A nanobody against adenosylmethionine decarboxylase

The surface this nanobody covers on adenosylmethionine decarboxylase from Chloroflexota is a loop and the strands on either side of it, a patch that mixes charged and nonpolar side chains. Nothing here is measured in a lab: every structure and every effect is a computed prediction.

Target sequence: MHLVIDGHDCDTKILQNQKLITTFLEELPNKIGMSKLMSPKVNKYAAKNEEDWGISGFVIIAESHISVHTFPARKYINIDVFSCKNFNVKEIISEVKKYFKLKNVKYWKINRGINTISTNNSNQSLE

Starting nanobody: QVQLQESGGGLVQAGGSLRLSCTTSGLTSDIVIMSWFRQAPGEEREFVGAIYLKSGRTDYADSVKGRFTISRDNAKNTFYLQMNSLKTEDTAVYYCAAQETYGFYEPEYYKYWGQGTQVTVSS

This is the structural model for those sequences.
Amino acid sequence: MHLVIDGHDCDTKILQNQKLITTFLEELPNKIGMSKLMSPKVNKYAAKNEEDWGISGFVIIAESHISVHTFPARKYINIDVFSCKNFNVKEIISEVKKYFKLKNVKYWKINRGINTISTNNSNQSLE
Amino acid sequence: QVQLQESGGGLVQAGGSLRLSCTTSGLTSDIVIMSWFRQAPGEEREFVGAIYLKSGRTDYADSVKGRFTISRDNAKNTFYLQMNSLKTEDTAVYYCAAQETYGFYEPEYYKYWGQGTQVTVSS
Repeated sequence: MHLVIDGHDCDTKILQNQKLITTFLEELPNKIGMSKLMSPKVNKYAAKNEEDWGISGFVIIAESHISVHTFPARKYINIDVFSCKNFNVKEIISEVKKYFKLKNVKYWKINRGINTISTNNSNQSLE
Repeated sequence: QVQLQESGGGLVQAGGSLRLSCTTSGLTSDIVIMSWFRQAPGEEREFVGAIYLKSGRTDYADSVKGRFTISRDNAKNTFYLQMNSLKTEDTAVYYCAAQETYGFYEPEYYKYWGQGTQVTVSS
């Protein structure tokens, strides 16, 4: 299952908080019943244009990953949660909103896996 | 070659004002931000403020916001840091620095640095 999340109109101080992003990637796997395979990697990205700098991070979990990219100048964050196992989408969205104090969230769920016959949906956001 | 040189440091009483200058030569179009940093003894370099060369937009550390102002004189190739309502905790060596990227005001993103000028604020 692959959950892709967009946050809009975010607080720019939160989007620049490397410690918060690191803590989110450290803690979320356990909250969704998944084990980390590594410590999170989180880097600041300086950009050639004024709009695309921010923080990027990821953590590998058993057979999957979680990633975060922030764009403070755009007040925007994206988060990917990919797992070969099913997970509770509403629970993850609730945690993401809590960590980043998000008010405007859109998300999409994509069914993926070894035994997927054929997915018939590129579904719209079901917030 | 890009060169930056600070001047105007000195001794000033608390509550006073001082203006630092950063004279530049050889600035290229790749330089997008000029910033002021300061370093007290035994401390890391701390961001003070920035000016964006294309837009003229300024940004300041919370500790100096409302007291310090950055400006530019293109005819003199000089940037200024006007420091008002000075406090003893403003005592530091002040540096001007330039970066070729947008984003964070961490020293590691700044390619060019001046030599620094001492500012001492007495009580």

Residues are numbered sequentially along each chain, not by an antibody scheme. At the start, the binder's CDR2 loop meets target E50, with Y52 resting against it and R57 forming a salt bridge. The CDR3 loop supplies the other contacts, through T101, Y102, F104, E106 and Y109. Each mutant is made from, and compared with, the working design, meaning the best one so far.

Binder E106 forms a salt bridge with target K44. Is E to D at position 106 a replacement we would regret ordering? Not really; predicted binding is about the same, and the working design keeps E106. Aspartate makes the same bridge, which suggests that the flexible lysine can accommodate a shorter partner.

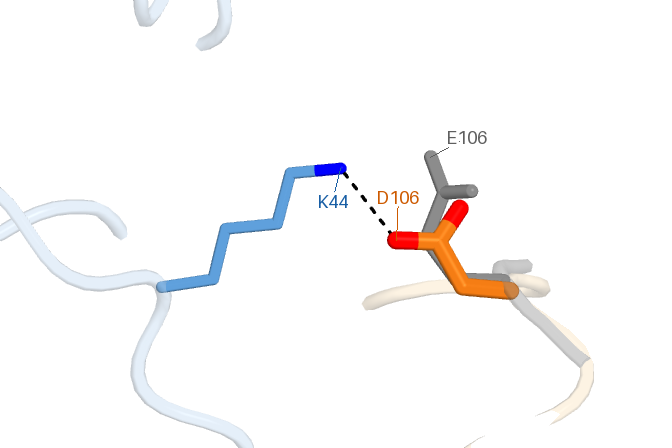
E to D at position 106 beside target K44, with the old side chain gray, the new one orange and the target residue blue. Only one of the repeated predictions is pictured each time, with dashes for its possible hydrogen bonds; some don't hold up in repeat predictions, and the text doesn't count them.

Binder Q99, in CDR3, has no consistent contact with the target. Which direction does binding move with Q to R at position 99? Upward, in the prediction, and R99 joins the working design. The arginine only grazes target A46, while binder F104 gains a contact with Q16, in a target helix. The benefit may therefore be indirect, through a change in how CDR3 sits.

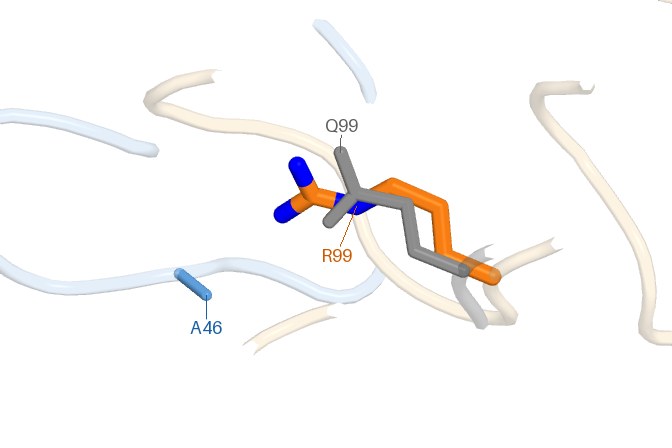
Q to R at position 99, with target A46.

With R99 in place, binder E106 still pairs with target K44. How does E to D at position 106 change affinity in this setting? It is predicted to leave it about unchanged, so E106 stays. The salt bridge again survives, so side-chain length seems to matter little between these two acids.

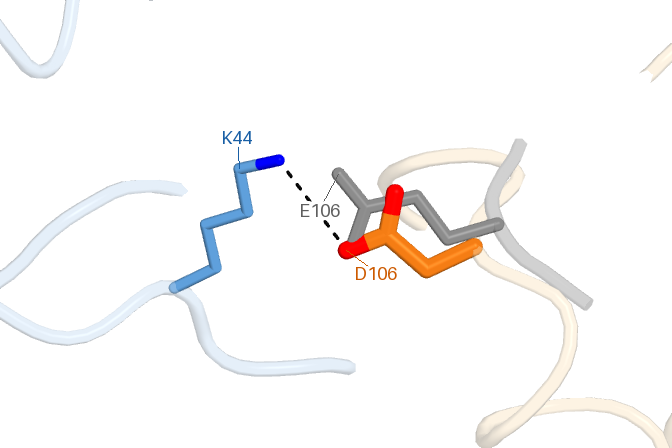
E to D at position 106, with target K44.

Binder Y109 rests against target A46. Does Y to F at position 109 improve recognition of the target? Yes, predicted recognition improves, and F109 is carried forward. The ring keeps A46 and now also lies against target K44. Losing the hydroxyl may let it settle more comfortably by the alanine methyl group and the hydrocarbon stretch of the lysine.

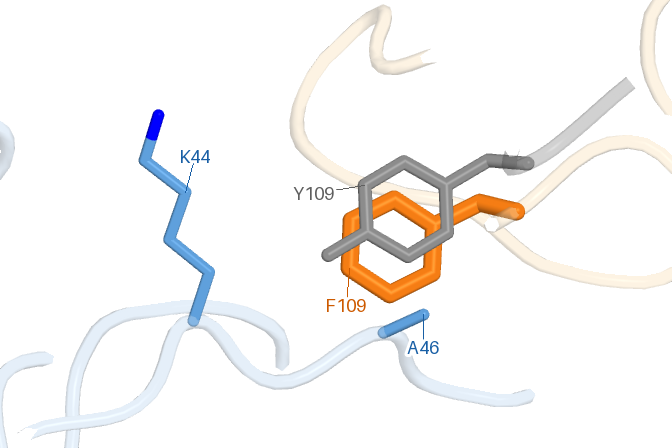
Y to F at position 109, with target K44 and A46.

Binder F104 sits against target Q16, K44, W53, G54 and I55. With F to Y at position 104, is binding tightened or loosened? Loosened, by the look of the prediction, so F104 stays. Tyrosine loses Q16 and keeps the other neighbours. Its hydroxyl may be hard to fit, or to satisfy with a hydrogen bond, in this partly nonpolar site.

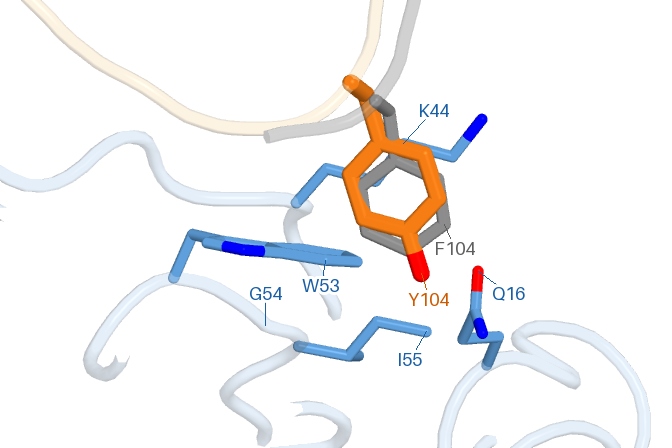
F to Y at position 104, with target Q16, K44, W53, G54 and I55.

Binder Y102 makes a backbone-to-backbone hydrogen bond with target A47 and lies along K48, N49 and E50. Which word fits binding after Y to T at position 102, stronger or weaker? Weaker, by a large predicted margin, and the mutant is set aside. Threonine keeps the backbone bond, still touches N49 and E50, and adds hydrogen bonds to the backbone of A47 and N49, but it loses K48. The new bonds apparently cannot make up for a broad ring lying along the target loop.

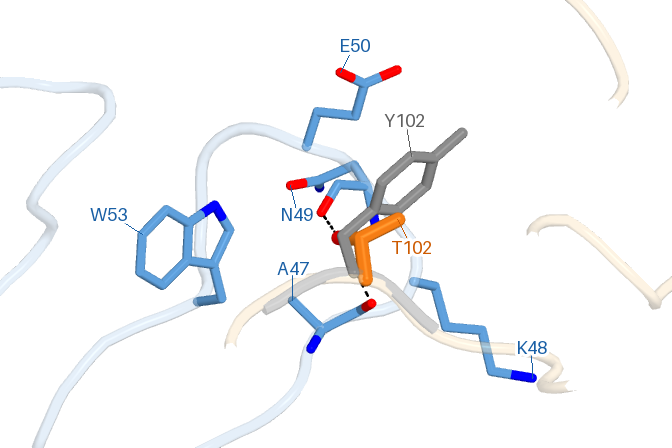
Y to T at position 102, with target A47, K48, N49, E50 and W53.

Binder G103 just brushes target W53. Would we regret ordering G to L at position 103? Probably; predicted binding gets far worse, and glycine stays. The mutant cannot be placed on the target with confidence, so there are no new contacts to interpret. Glycine needs little room and allows unusual backbone angles, and either property could matter here.

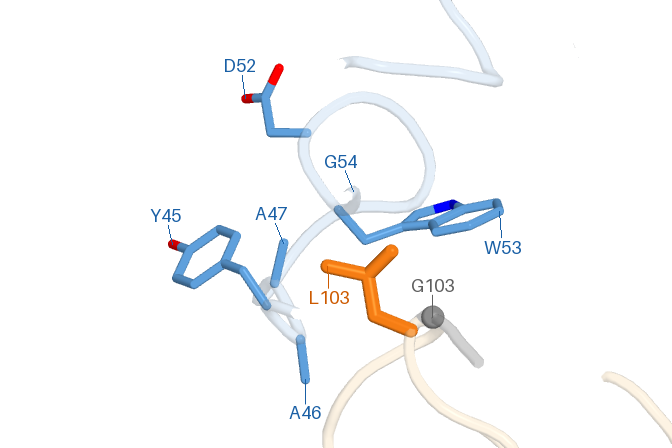
G to L at position 103, with the mutant laid onto the earlier design's pose beside target Y45, A46, A47, D52, W53 and G54.

Binder Y102 spans target K48, N49 and E50 while its backbone bonds to A47. Which way does binding move with Y to I at position 102? Steeply downward, as computed, and the working design is unchanged. Isoleucine holds the backbone bond and the contacts with N49 and E50 but, like threonine, misses K48. Hydrophobic character alone seems a poor substitute for the reach and flat shape of tyrosine.

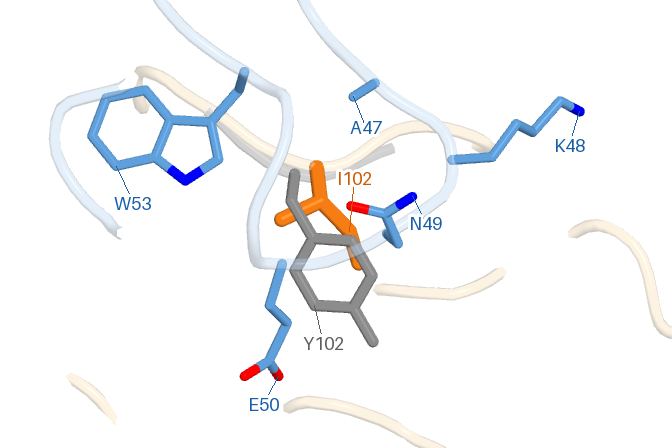
Y to I at position 102, with target A47, K48, N49, E50 and W53.

The target residues that binder Y102 touches include positive K48 and negative E50. How does Y to D at position 102 change affinity? It is predicted to lower it greatly, so Y102 remains. No reliable bound arrangement emerges, which leaves the contacts unknown. Repulsion from E50 is possible, but loss of the ring is the explanation that also fits threonine and isoleucine.

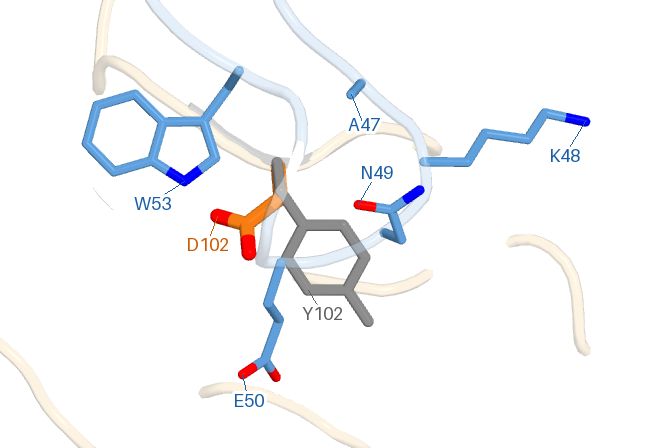
Y to D at position 102, with target A47, K48, N49, E50 and W53.

Binder G103 has only its glancing contact with target W53. Does G to M at position 103 confer better recognition? No, modelled recognition worsens sharply, and G103 is retained. Methionine reaches target Q16, K44, W53 and I55, all neighbours of binder F104, which itself loses I55. The new side chain may be competing for the ring's site. Together with leucine, this suggests that the loop cannot take bulk here without being disturbed.

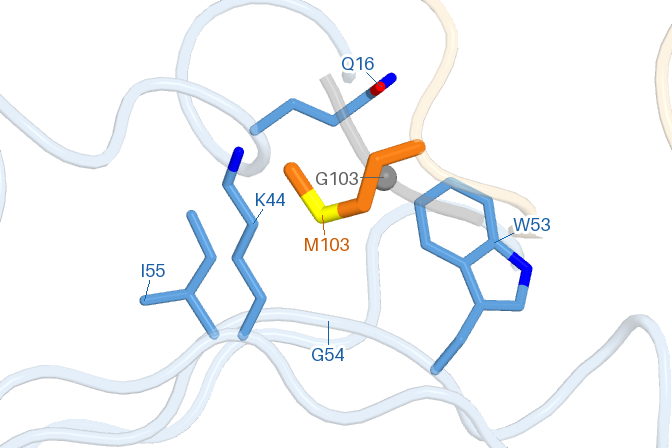
G to M at position 103, with the old binder laid onto the new pose beside target Q16, K44, W53, G54 and I55.

The ring of binder F104 touches both Q16 in the target helix and K44, W53, G54 and I55. Does F to S at position 104 tighten or loosen binding? It loosens it greatly in the prediction, and the replacement is dropped. Serine only skims K44 and W53, probably being too small to fill the site. Binder F109 picks up target Y45, which evidently does not compensate.

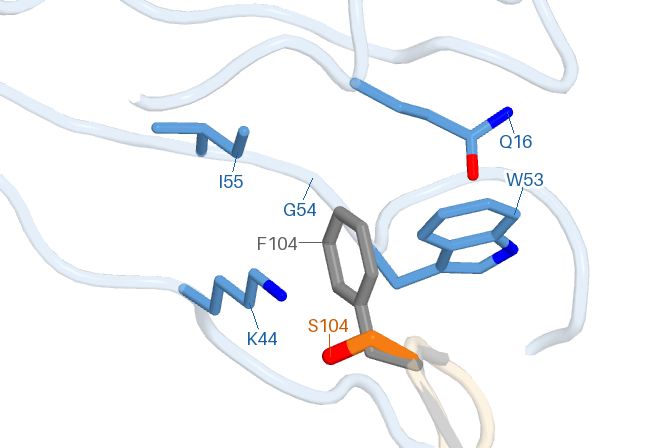
F to S at position 104, with target Q16, K44, W53, G54 and I55.

Binder T101 lies against target A46 and A47. Is binding stronger or weaker with T to N at position 101? Neither; it is computed to be about equal, and T101 stays. Asparagine keeps A46 and gives up A47, so that particular contact seems to contribute little.

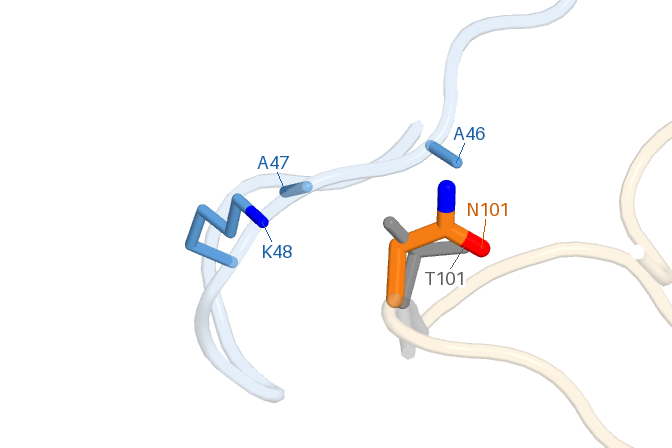
T to N at position 101, with target A46, A47 and K48.

Binder R57, salt-bridged to target E50 at the start, only grazes it in the working design. Is R to K at position 57 an order we would regret? Not really; expected binding is about the same, and R57 is kept. Lysine touches E50 just as lightly, as might be expected when one positive residue replaces another at a marginal contact.

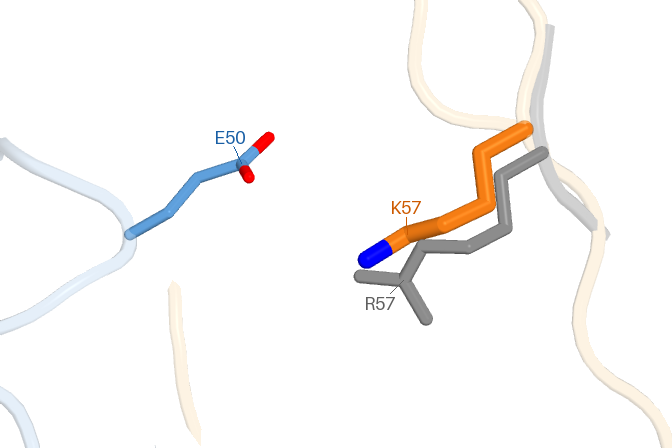
R to K at position 57, with target E50.

Binder E106 offers its negative charge to target K44. In which direction does binding move with E to W at position 106? Downward, according to the prediction, so the glutamate stays. Tryptophan finds no lasting contact with the target, although binder F109 gains one with target Y45. Since aspartate keeps the salt bridge and is tolerated, losing the bridge is the likely cost.

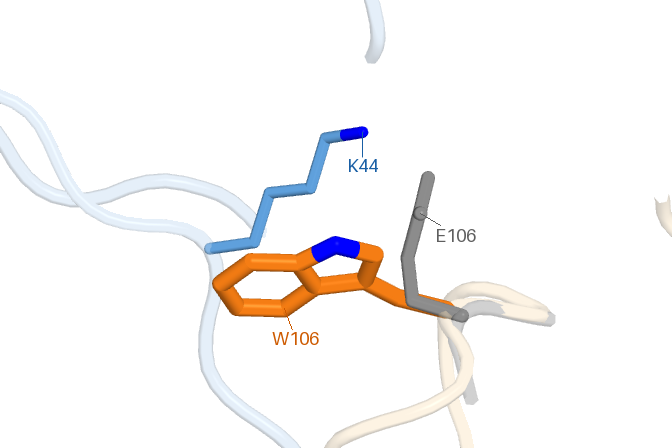
E to W at position 106, with target K44.

Binder F104 occupies the site lined by target Q16, K44, W53, G54 and I55. What does F to L at position 104 do to affinity? It is predicted to lower it, and the working design keeps F104. Leucine holds K44, W53 and I55 but loses Q16 and G54. Elsewhere, target K44 gains packing from binder E106 and a salt bridge with binder E108. Taken with tyrosine and serine, this suggests that the site prefers both the size and the nonpolar character of phenylalanine.

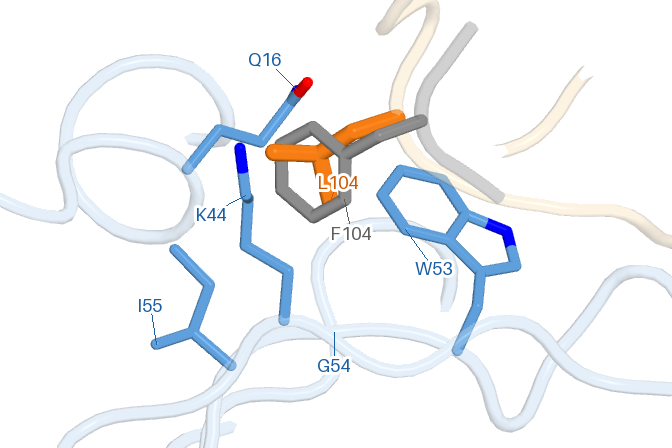
F to L at position 104, with target Q16, K44, W53, G54 and I55.

The best design overall carries Q to R at position 99 and Y to F at position 109. Its predicted binding is far better than that of the starting nanobody, and its interface is modelled with moderate confidence.

Final nanobody: QVQLQESGGGLVQAGGSLRLSCTTSGLTSDIVIMSWFRQAPGEEREFVGAIYLKSGRTDYADSVKGRFTISRDNAKNTFYLQMNSLKTEDTAVYYCAARETYGFYEPEFYKYWGQGTQVTVSS

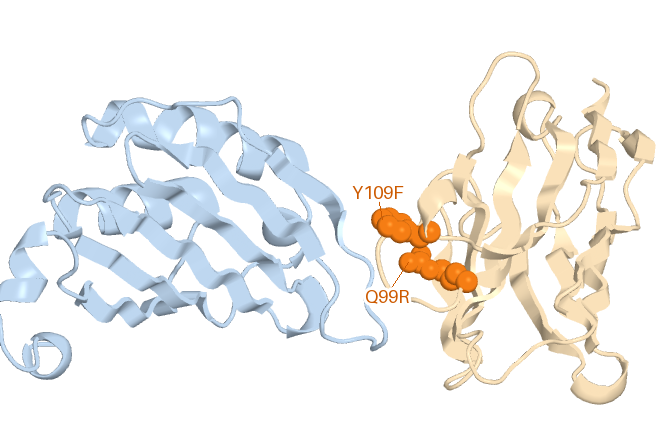
The whole final complex, with the target pale blue, the binder pale orange and the side chains that differ from the start as orange spheres.

For this target, the predictions favor an interface carried by CDR3, centred on binder Y102, G103 and F104. They favor tyrosine at 102 to lie along the target loop from A47 to E50, glycine at 103, and phenylalanine at 104 to fill the site around target W53 and I55. Around that core, they favor an acid of either length at 106 to pair with target K44, phenylalanine at 109 against target K44 and A46, and arginine at 99, whose help may be indirect. Binder positions 57 and 101 accept the mild replacements tried, while Y52 touches target E50 but is untested.

The changes to avoid, on these predictions, are trading the ring at 102 for a smaller side chain, adding bulk at 103, shrinking the ring at 104 or giving it a hydroxyl, and giving up the salt bridge at 106. Several such mutants gain new contacts and are still predicted to bind less well, so preserving the fit of the core comes before adding to it.